User: How does a nanobody grip a patch made mostly of loops, where prolines and aromatic rings sit among charged side chains? That is the problem posed by this bacterial blue (type 1) copper domain-containing protein.

Target: METSMSTETQEAPAASTETLVATDDSASMSEGAEVEIEDFAYVSAAITIKVGTTVTWTNKDSVRHTVSSDTGLFESGLFGKGESFSHTFTEAGTFTYHCAPHPYMKGTVIVE

Starting nanobody: EVQLQESGGGLVQAGGSLRLSCAASGRTSSLYAMGWFRQAPGKEREFVAEIILIGGATYYADSVKGRFTISRDNAKNTVYLQMNSLKPEDTAVYYCAAGYRDERPFAYWGQGTQVTVSS

Here is the predicted structure of the unmutated complex.
Amino acid sequence: METSMSTETQEAPAASTETLVATDDSASMSEGAEVEIEDFAYVSAAITIKVGTTVTWTNKDSVRHTVSSDTGLFESGLFGKGESFSHTFTEAGTFTYHCAPHPYMKGTVIVE
Amino acid sequence: EVQLQESGGGLVQAGGSLRLSCAASGRTSSLYAMGWFRQAPGKEREFVAEIILIGGATYYADSVKGRFTISRDNAKNTVYLQMNSLKPEDTAVYYCAAGYRDERPFAYWGQGTQVTVSS
């Protein structure tokens, strides 16, 4: 009879204490907002975010585009397919932008 | 409404050159941009090059940068695509496209011209 069952001693990693790892990095782990650039459009063309949110634009078009603030507050320069530009909005307000080579393309970020 | 007519397509050996032309007619005085797209069999249409008609700024797909040059006849609403160092993967139907400033870019298209690059 096997009385040698001393081997099933499992250090179950029940002490998974990483549940709160993100508390110290809450700013770096804050929810961002994402906007895609596709078919000569920003999708969604208008978004509403809270102060402190980082917005990331990702270009899905083979055509290069910009994210250019209408007032000059932010400017991506040209970026290509699969590339991204990010901006963090630290003040409440309404921020309109466009694509410099394609000014028909317009977007709005409302920051509350 | 603008009409676009491509010309200059054909068969060329790898390493060779071709020049495509696109003539715009009809409502041309307010055109904002003209460009070239291409579509190979079984593939989606892809951007090749663009010129903004006011100011002359040019933009290229990465796959053709350094080999292709888009240009414009200063006196006419005609754009050219000079294609150098052609490769078999450049084989496609090439389309001219154009748009007005306050409309969706590239809303108007030509019929296309075949470019075939043999190895």

Advisor: It has to cover nonpolar surface while giving polar groups suitable partners. The starting design uses all three CDR loops and part of its framework. All structures and binding effects described here come from computation, with nothing measured. Numbering is sequential along each chain, without an antibody scheme.

User: Call the best design so far the incumbent. In the first round, what does the binder substitution P105S do?

Advisor: P105, in CDR3, nestles against the target's F40, H102 and Y104. Serine is computed to be highly unfavorable. No reliable binding pose emerges, probably because serine supplies neither the ring's nonpolar surface nor its restraint on the backbone.

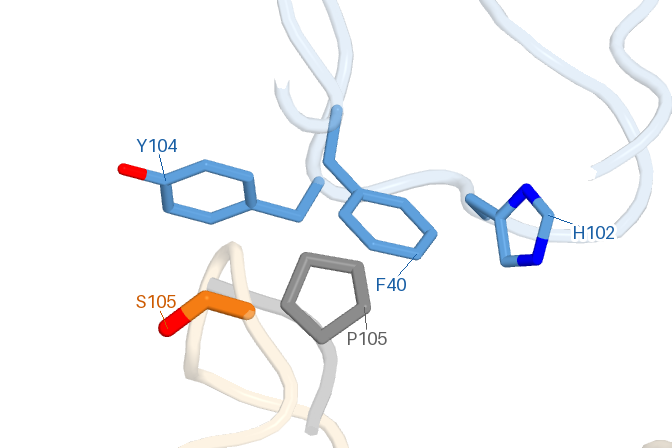
P105S overlaid on the earlier pose, with the old side chain gray, the new one orange, and target F40, H102 and Y104 blue. The close-ups each come from a single predicted structure, whose polar contacts are dashed; the text goes by what most predictions agree on, which may be fewer bonds.

User: What about G55D+E103D+A107P?

Advisor: G55 in CDR2 and A107 in CDR3 have no consistent target contact, while E103 in CDR3 grazes target Y104. The combination comes out far behind in the prediction, and its placement is uncertain. A new proline could distort CDR3, but this round cannot separate the substitutions.

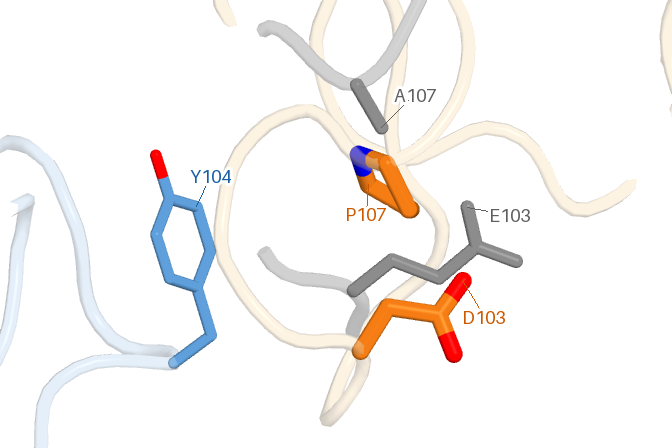
E103D and A107P, with target Y104.

User: And S30R+Y59I+R104K?

Advisor: S30 in CDR1 has no regular partner, Y59 in CDR2 lies against target L78 and P101, and R104 in CDR3 forms a salt bridge with target D39 and touches Y104. This set is predicted to be helpful and becomes the incumbent. I59 keeps the tyrosine's partners and adds target R64, K104 keeps the arginine's and adds target F40, and R30 stays unengaged. Closer packing may explain the gain, though no substitution can yet take the credit.

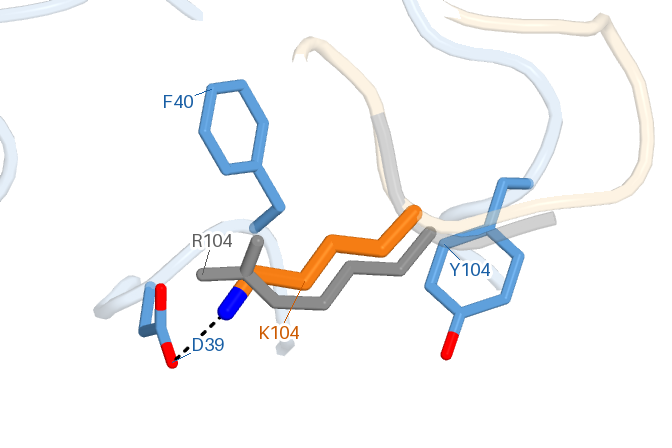
R104K, with target D39, F40 and Y104.

User: How does Y32V+K104M+F106L fare?

Advisor: Y32 in CDR1 hydrogen-bonds to the backbone of target P101 and rests on P103. K104 pairs with target D39, and F106 in CDR3 meets target F40. The variant is expected to be a much weaker binder. It has no dependable pose, plausibly because a hydroxyl, a charge and aromatic surface disappear together.

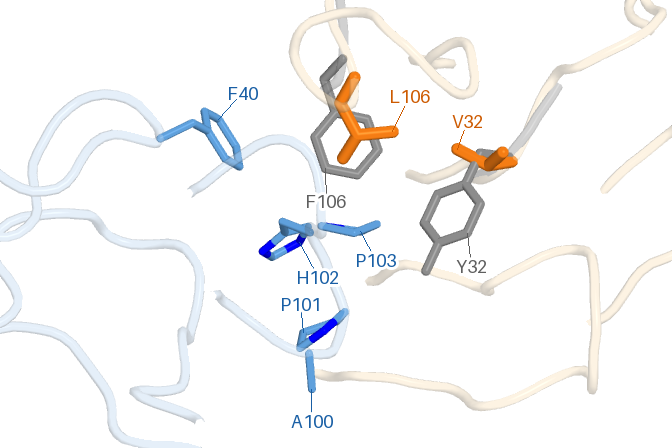
Y32V and F106L overlaid on the earlier pose, with target F40 and A100 through P103.

User: What happens with I52W?

Advisor: I52 in CDR2 only brushes target P101. Tryptophan is predicted to be very harmful. The complex becomes uncertain, so that light contact may not mean there is room for a bulky ring.

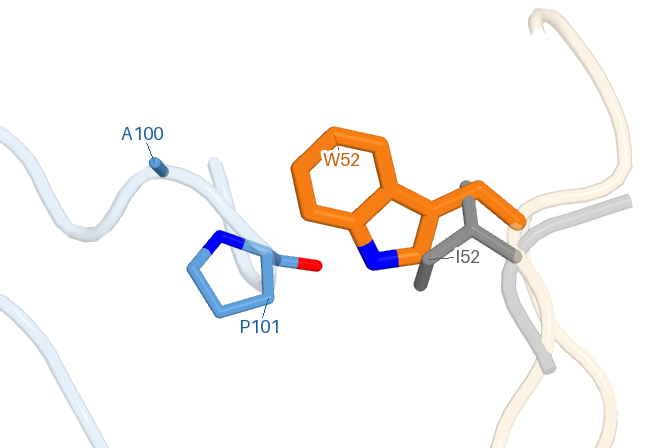
I52W, with target A100 and P101.

User: And P105W?

Advisor: This replaces the proline lying against target F40, H102 and Y104, and is computed to be strongly unfavorable. No convincing pose remains. With both serine and tryptophan faring badly, proline's particular shape seems to matter.

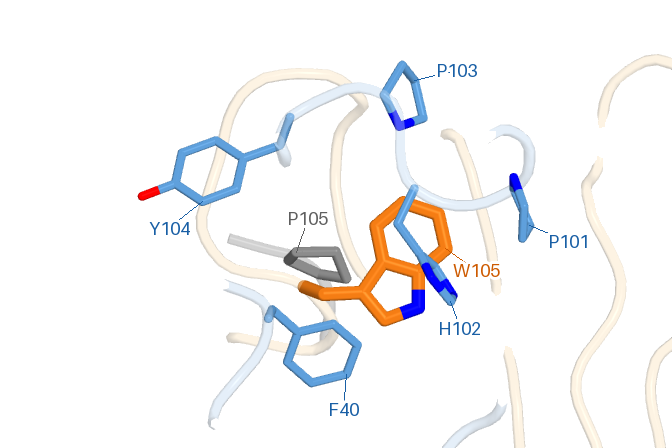
P105W overlaid on the earlier pose, with target F40 and P101 through Y104.

User: What does S29F do?

Advisor: S29 in CDR1 makes no lasting contact with the target. Phenylalanine comes out ahead in the prediction and is carried forward. It makes no lasting contact either, so the contacts leave this gain unexplained.

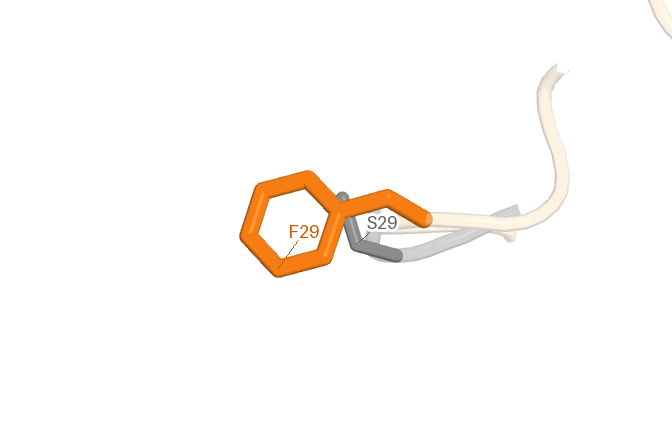
S29F, with no target residue near enough to draw.

User: How about R30S+G55D+K104R?

Advisor: Of these, only K104 engages the target, at D39, F40 and Y104. The set is predicted to be severely harmful, and the binder cannot be placed reliably. The former contacts offer little explanation, since two substitutions merely restore starting residues.

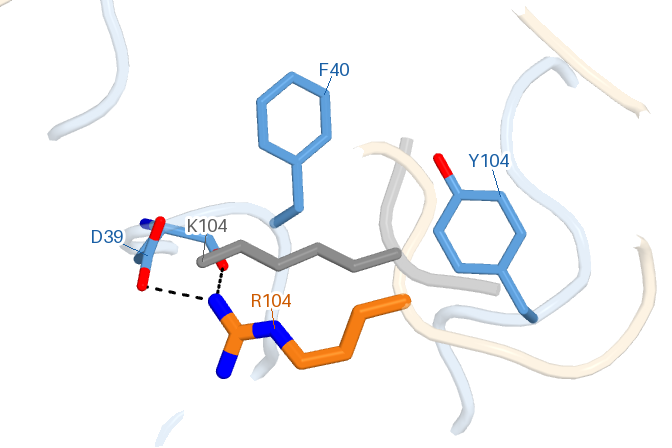
K104R, with target D39, F40 and Y104.

User: What about I59Y alone?

Advisor: I59 sits against target R64, L78 and P101. Restoring tyrosine is computed to be unfavorable. It retains L78 and P101 but loses R64, suggesting that branched isoleucine fits better and contributed to the gain in round three.

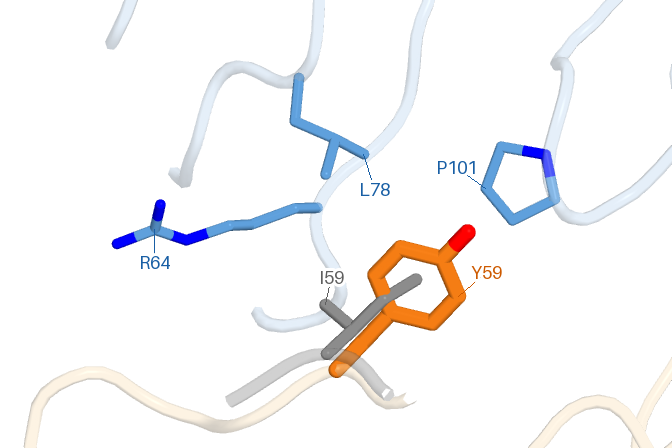
I59Y, with target R64, L78 and P101.

User: And I59G?

Advisor: This removes the side chain touching those same target residues, and it comes out far behind in the prediction. Glycine holds no steady contact. The loss of nonpolar packing is the likely cause, perhaps compounded by a looser backbone.

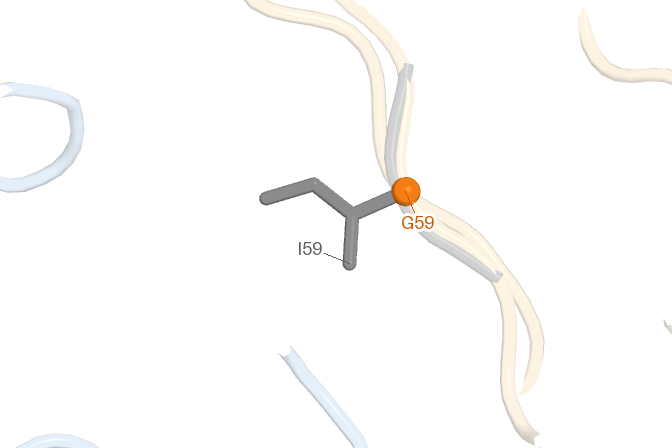
I59G, with the old binder overlaid on the new pose and no target residue near enough to draw.

User: What does F106V do?

Advisor: F106 leans on target F40. The valine variant is expected to be a far weaker binder, with no trustworthy pose. Valine is still hydrophobic, so the position probably needs the reach or flat face of the ring.

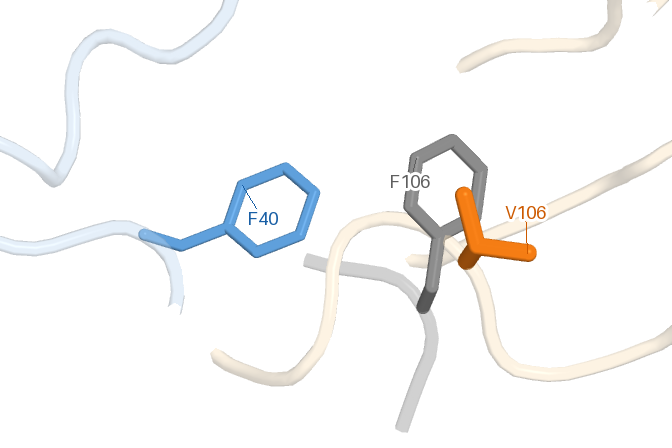
F106V, with target F40.

User: How does E50Q+R101L+P105Y fare?

Advisor: E50 in CDR2 hydrogen-bonds to target H102, R101 in CDR3 lies on target P103, and P105 meets the target's aromatic cluster. The trio is computed to be highly unfavorable, leaving the pose unresolved. Losing the proline could suffice, so the other substitutions cannot be judged individually.

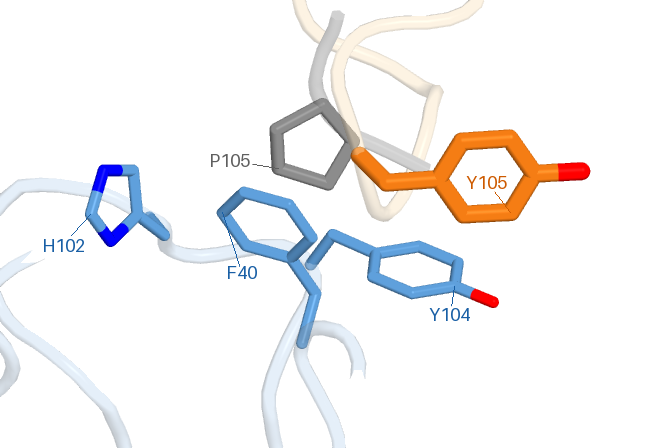
P105Y overlaid on the earlier pose, with target F40, H102 and Y104.

User: And Y32R+I59L+F106Q?

Advisor: Y32 holds target P101 and P103, I59 covers target R64, L78 and P101, and F106 touches target F40. This round comes out well behind in the prediction, without a credible pose. Trading aromatic rings for flexible polar chains is a plausible cause, while leucine's own effect stays unknown.

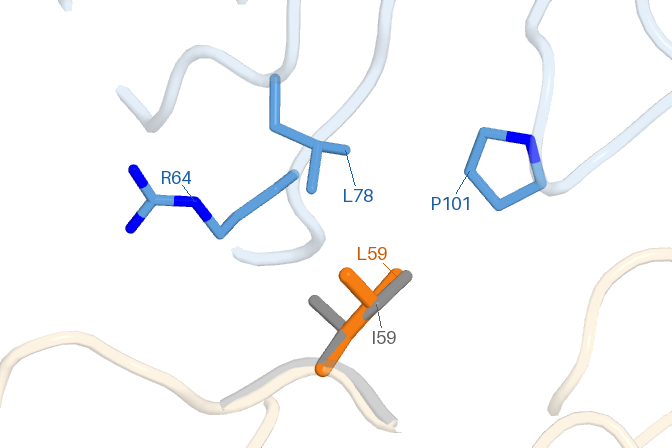
I59L overlaid on the earlier pose, with target R64, L78 and P101.

User: What about I59Y+R101L+P105I?

Advisor: The old residues contact the target's L78 patch, P103 and aromatic cluster, respectively. Replacing them is predicted to be very harmful, and no clear binding arrangement results. Tyrosine was already a setback alone, and isoleucine probably cannot hold the loop as proline does.

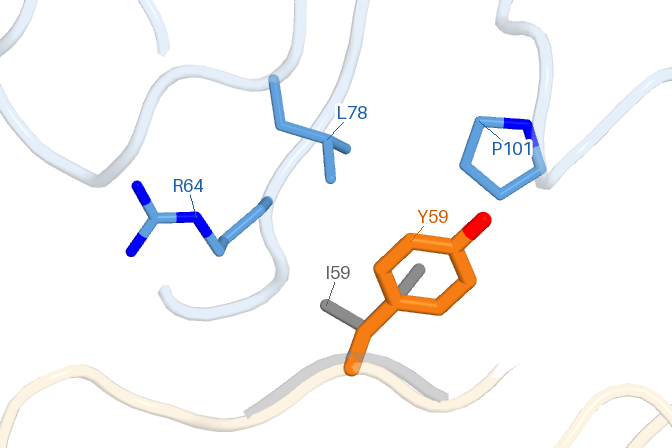
I59Y overlaid on the earlier pose, with target R64, L78 and P101.

User: What happens with E103W?

Advisor: E103 makes only glancing contact with target Y104. Tryptophan is computed to be strongly unfavorable, and the pose becomes doubtful. So faint a contact does not explain this, although glutamate might help maintain the shape of CDR3.

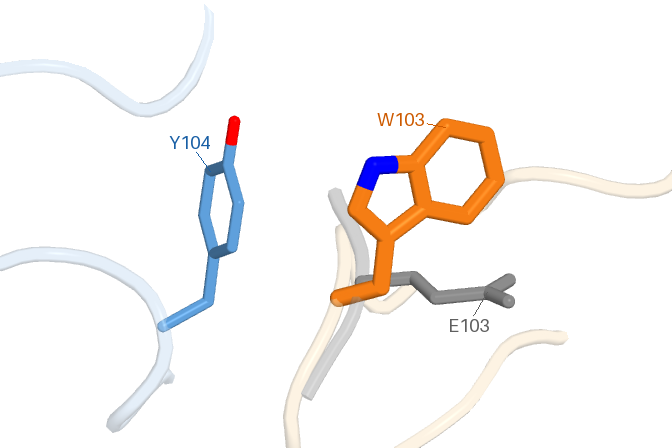
E103W overlaid on the earlier pose, with target Y104.

User: And I52T?

Advisor: I52 just reaches target P101. The threonine variant is expected to be a much weaker binder. T52 has no stable contact, and binder Y32 loses its hydrogen bond to the P101 backbone. Taken with I52W, this suggests that isoleucine has the size and nonpolar character to support neighboring contacts.

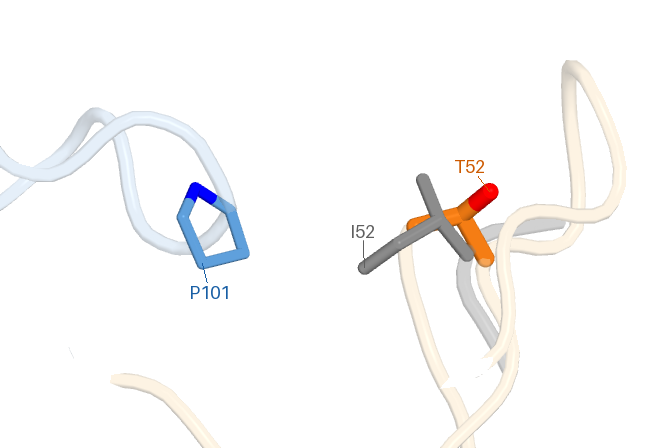
I52T, with target P101.

User: What does K104R do alone?

Advisor: K104 forms a salt bridge with target D39 and lies along F40 and Y104. Arginine is predicted to be harmless but no improvement, so lysine stays. The bridge and both aromatic contacts persist, suggesting that either long, positive side chain serves.

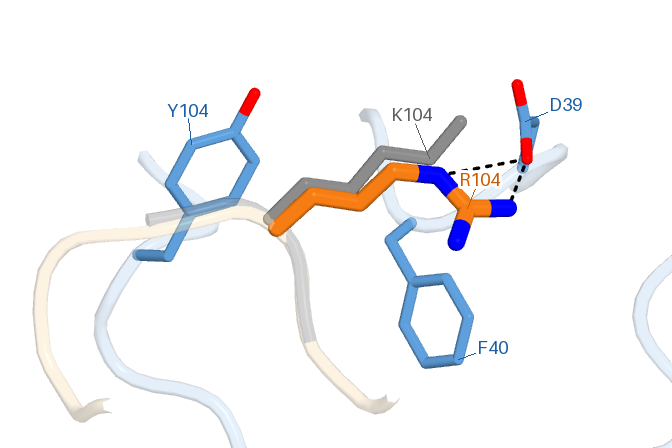
K104R, with target D39, F40 and Y104.

User: How about A33M?

Advisor: A33 in CDR1 has no consistent target partner. Methionine is computed to be favorable and joins the incumbent. It lightly touches target H102, and binder E50 now packs against that histidine as well as hydrogen-bonding to it. The longer side chain may fill a gap and settle E50 into place.

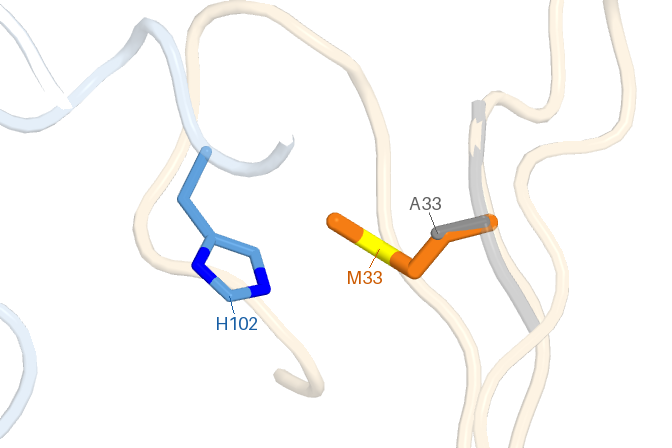
A33M, with the old binder overlaid on the new pose and target H102.

User: And G55D alone?

Advisor: G55 does not engage the target. Aspartate comes out about level in the prediction and is not kept. It finds no steady partner either. This points toward the accompanying substitutions in rounds two and eight, notably R30S in the latter, since K104R was also neutral alone. The backgrounds differ, however, and substitutions can interact.

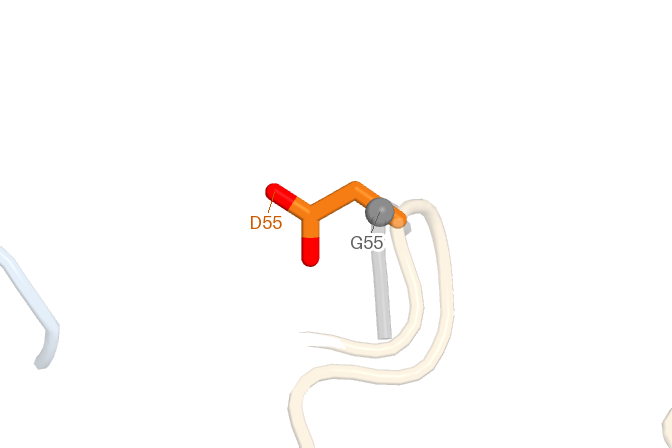
G55D, with no target residue near enough to draw.

User: Which design is best overall?

Advisor: The incumbent carrying S29F+S30R+A33M+Y59I+R104K. It is expected to be a much stronger binder than the start, and its interface is confidently predicted.

Final sequence: EVQLQESGGGLVQAGGSLRLSCAASGRTFRLYMMGWFRQAPGKEREFVAEIILIGGATIYADSVKGRFTISRDNAKNTVYLQMNSLKPEDTAVYYCAAGYRDEKPFAYWGQGTQVTVSS

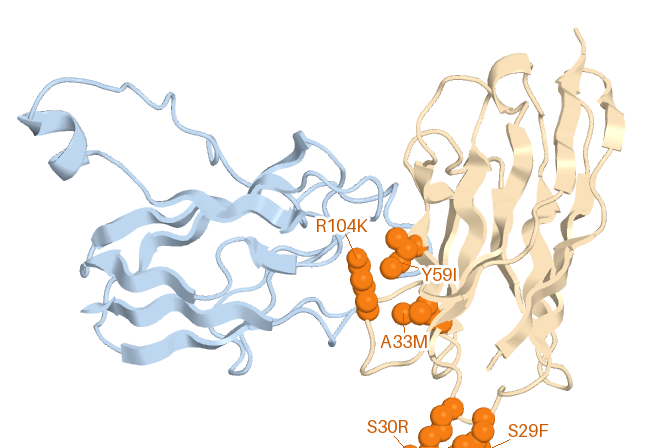
The whole final complex, with the target pale blue, the binder pale orange, and side chains that differ from the start as orange spheres.

User: What does this target want from a binder?

Advisor: The predictions favor a CDR3 fitted to the target's F40, H102 and Y104: proline at binder position 105, phenylalanine at 106, and lysine or arginine at 104 to pair with target D39. They favor isoleucine at 59, spanning target R64, L78 and P101, and methionine at 33 beside target H102.

The best model also keeps binder Y32 bonded to the target's P101 backbone, E50 bonded to target H102, and R101 against target P103, though none was varied alone. The framework contributes too: binder F37 and F47 cover target V63, F47 and Y60 make backbone hydrogen bonds with target S62 and R64, respectively, and binder D62 forms a salt bridge with that arginine.

The predictions argue against replacing binder P105, shrinking F106 or stripping away the side chain at 59. They also caution against treating marginal contacts as spare positions, favoring binder I52, E103 and F29 even though these touch the target little or not at all.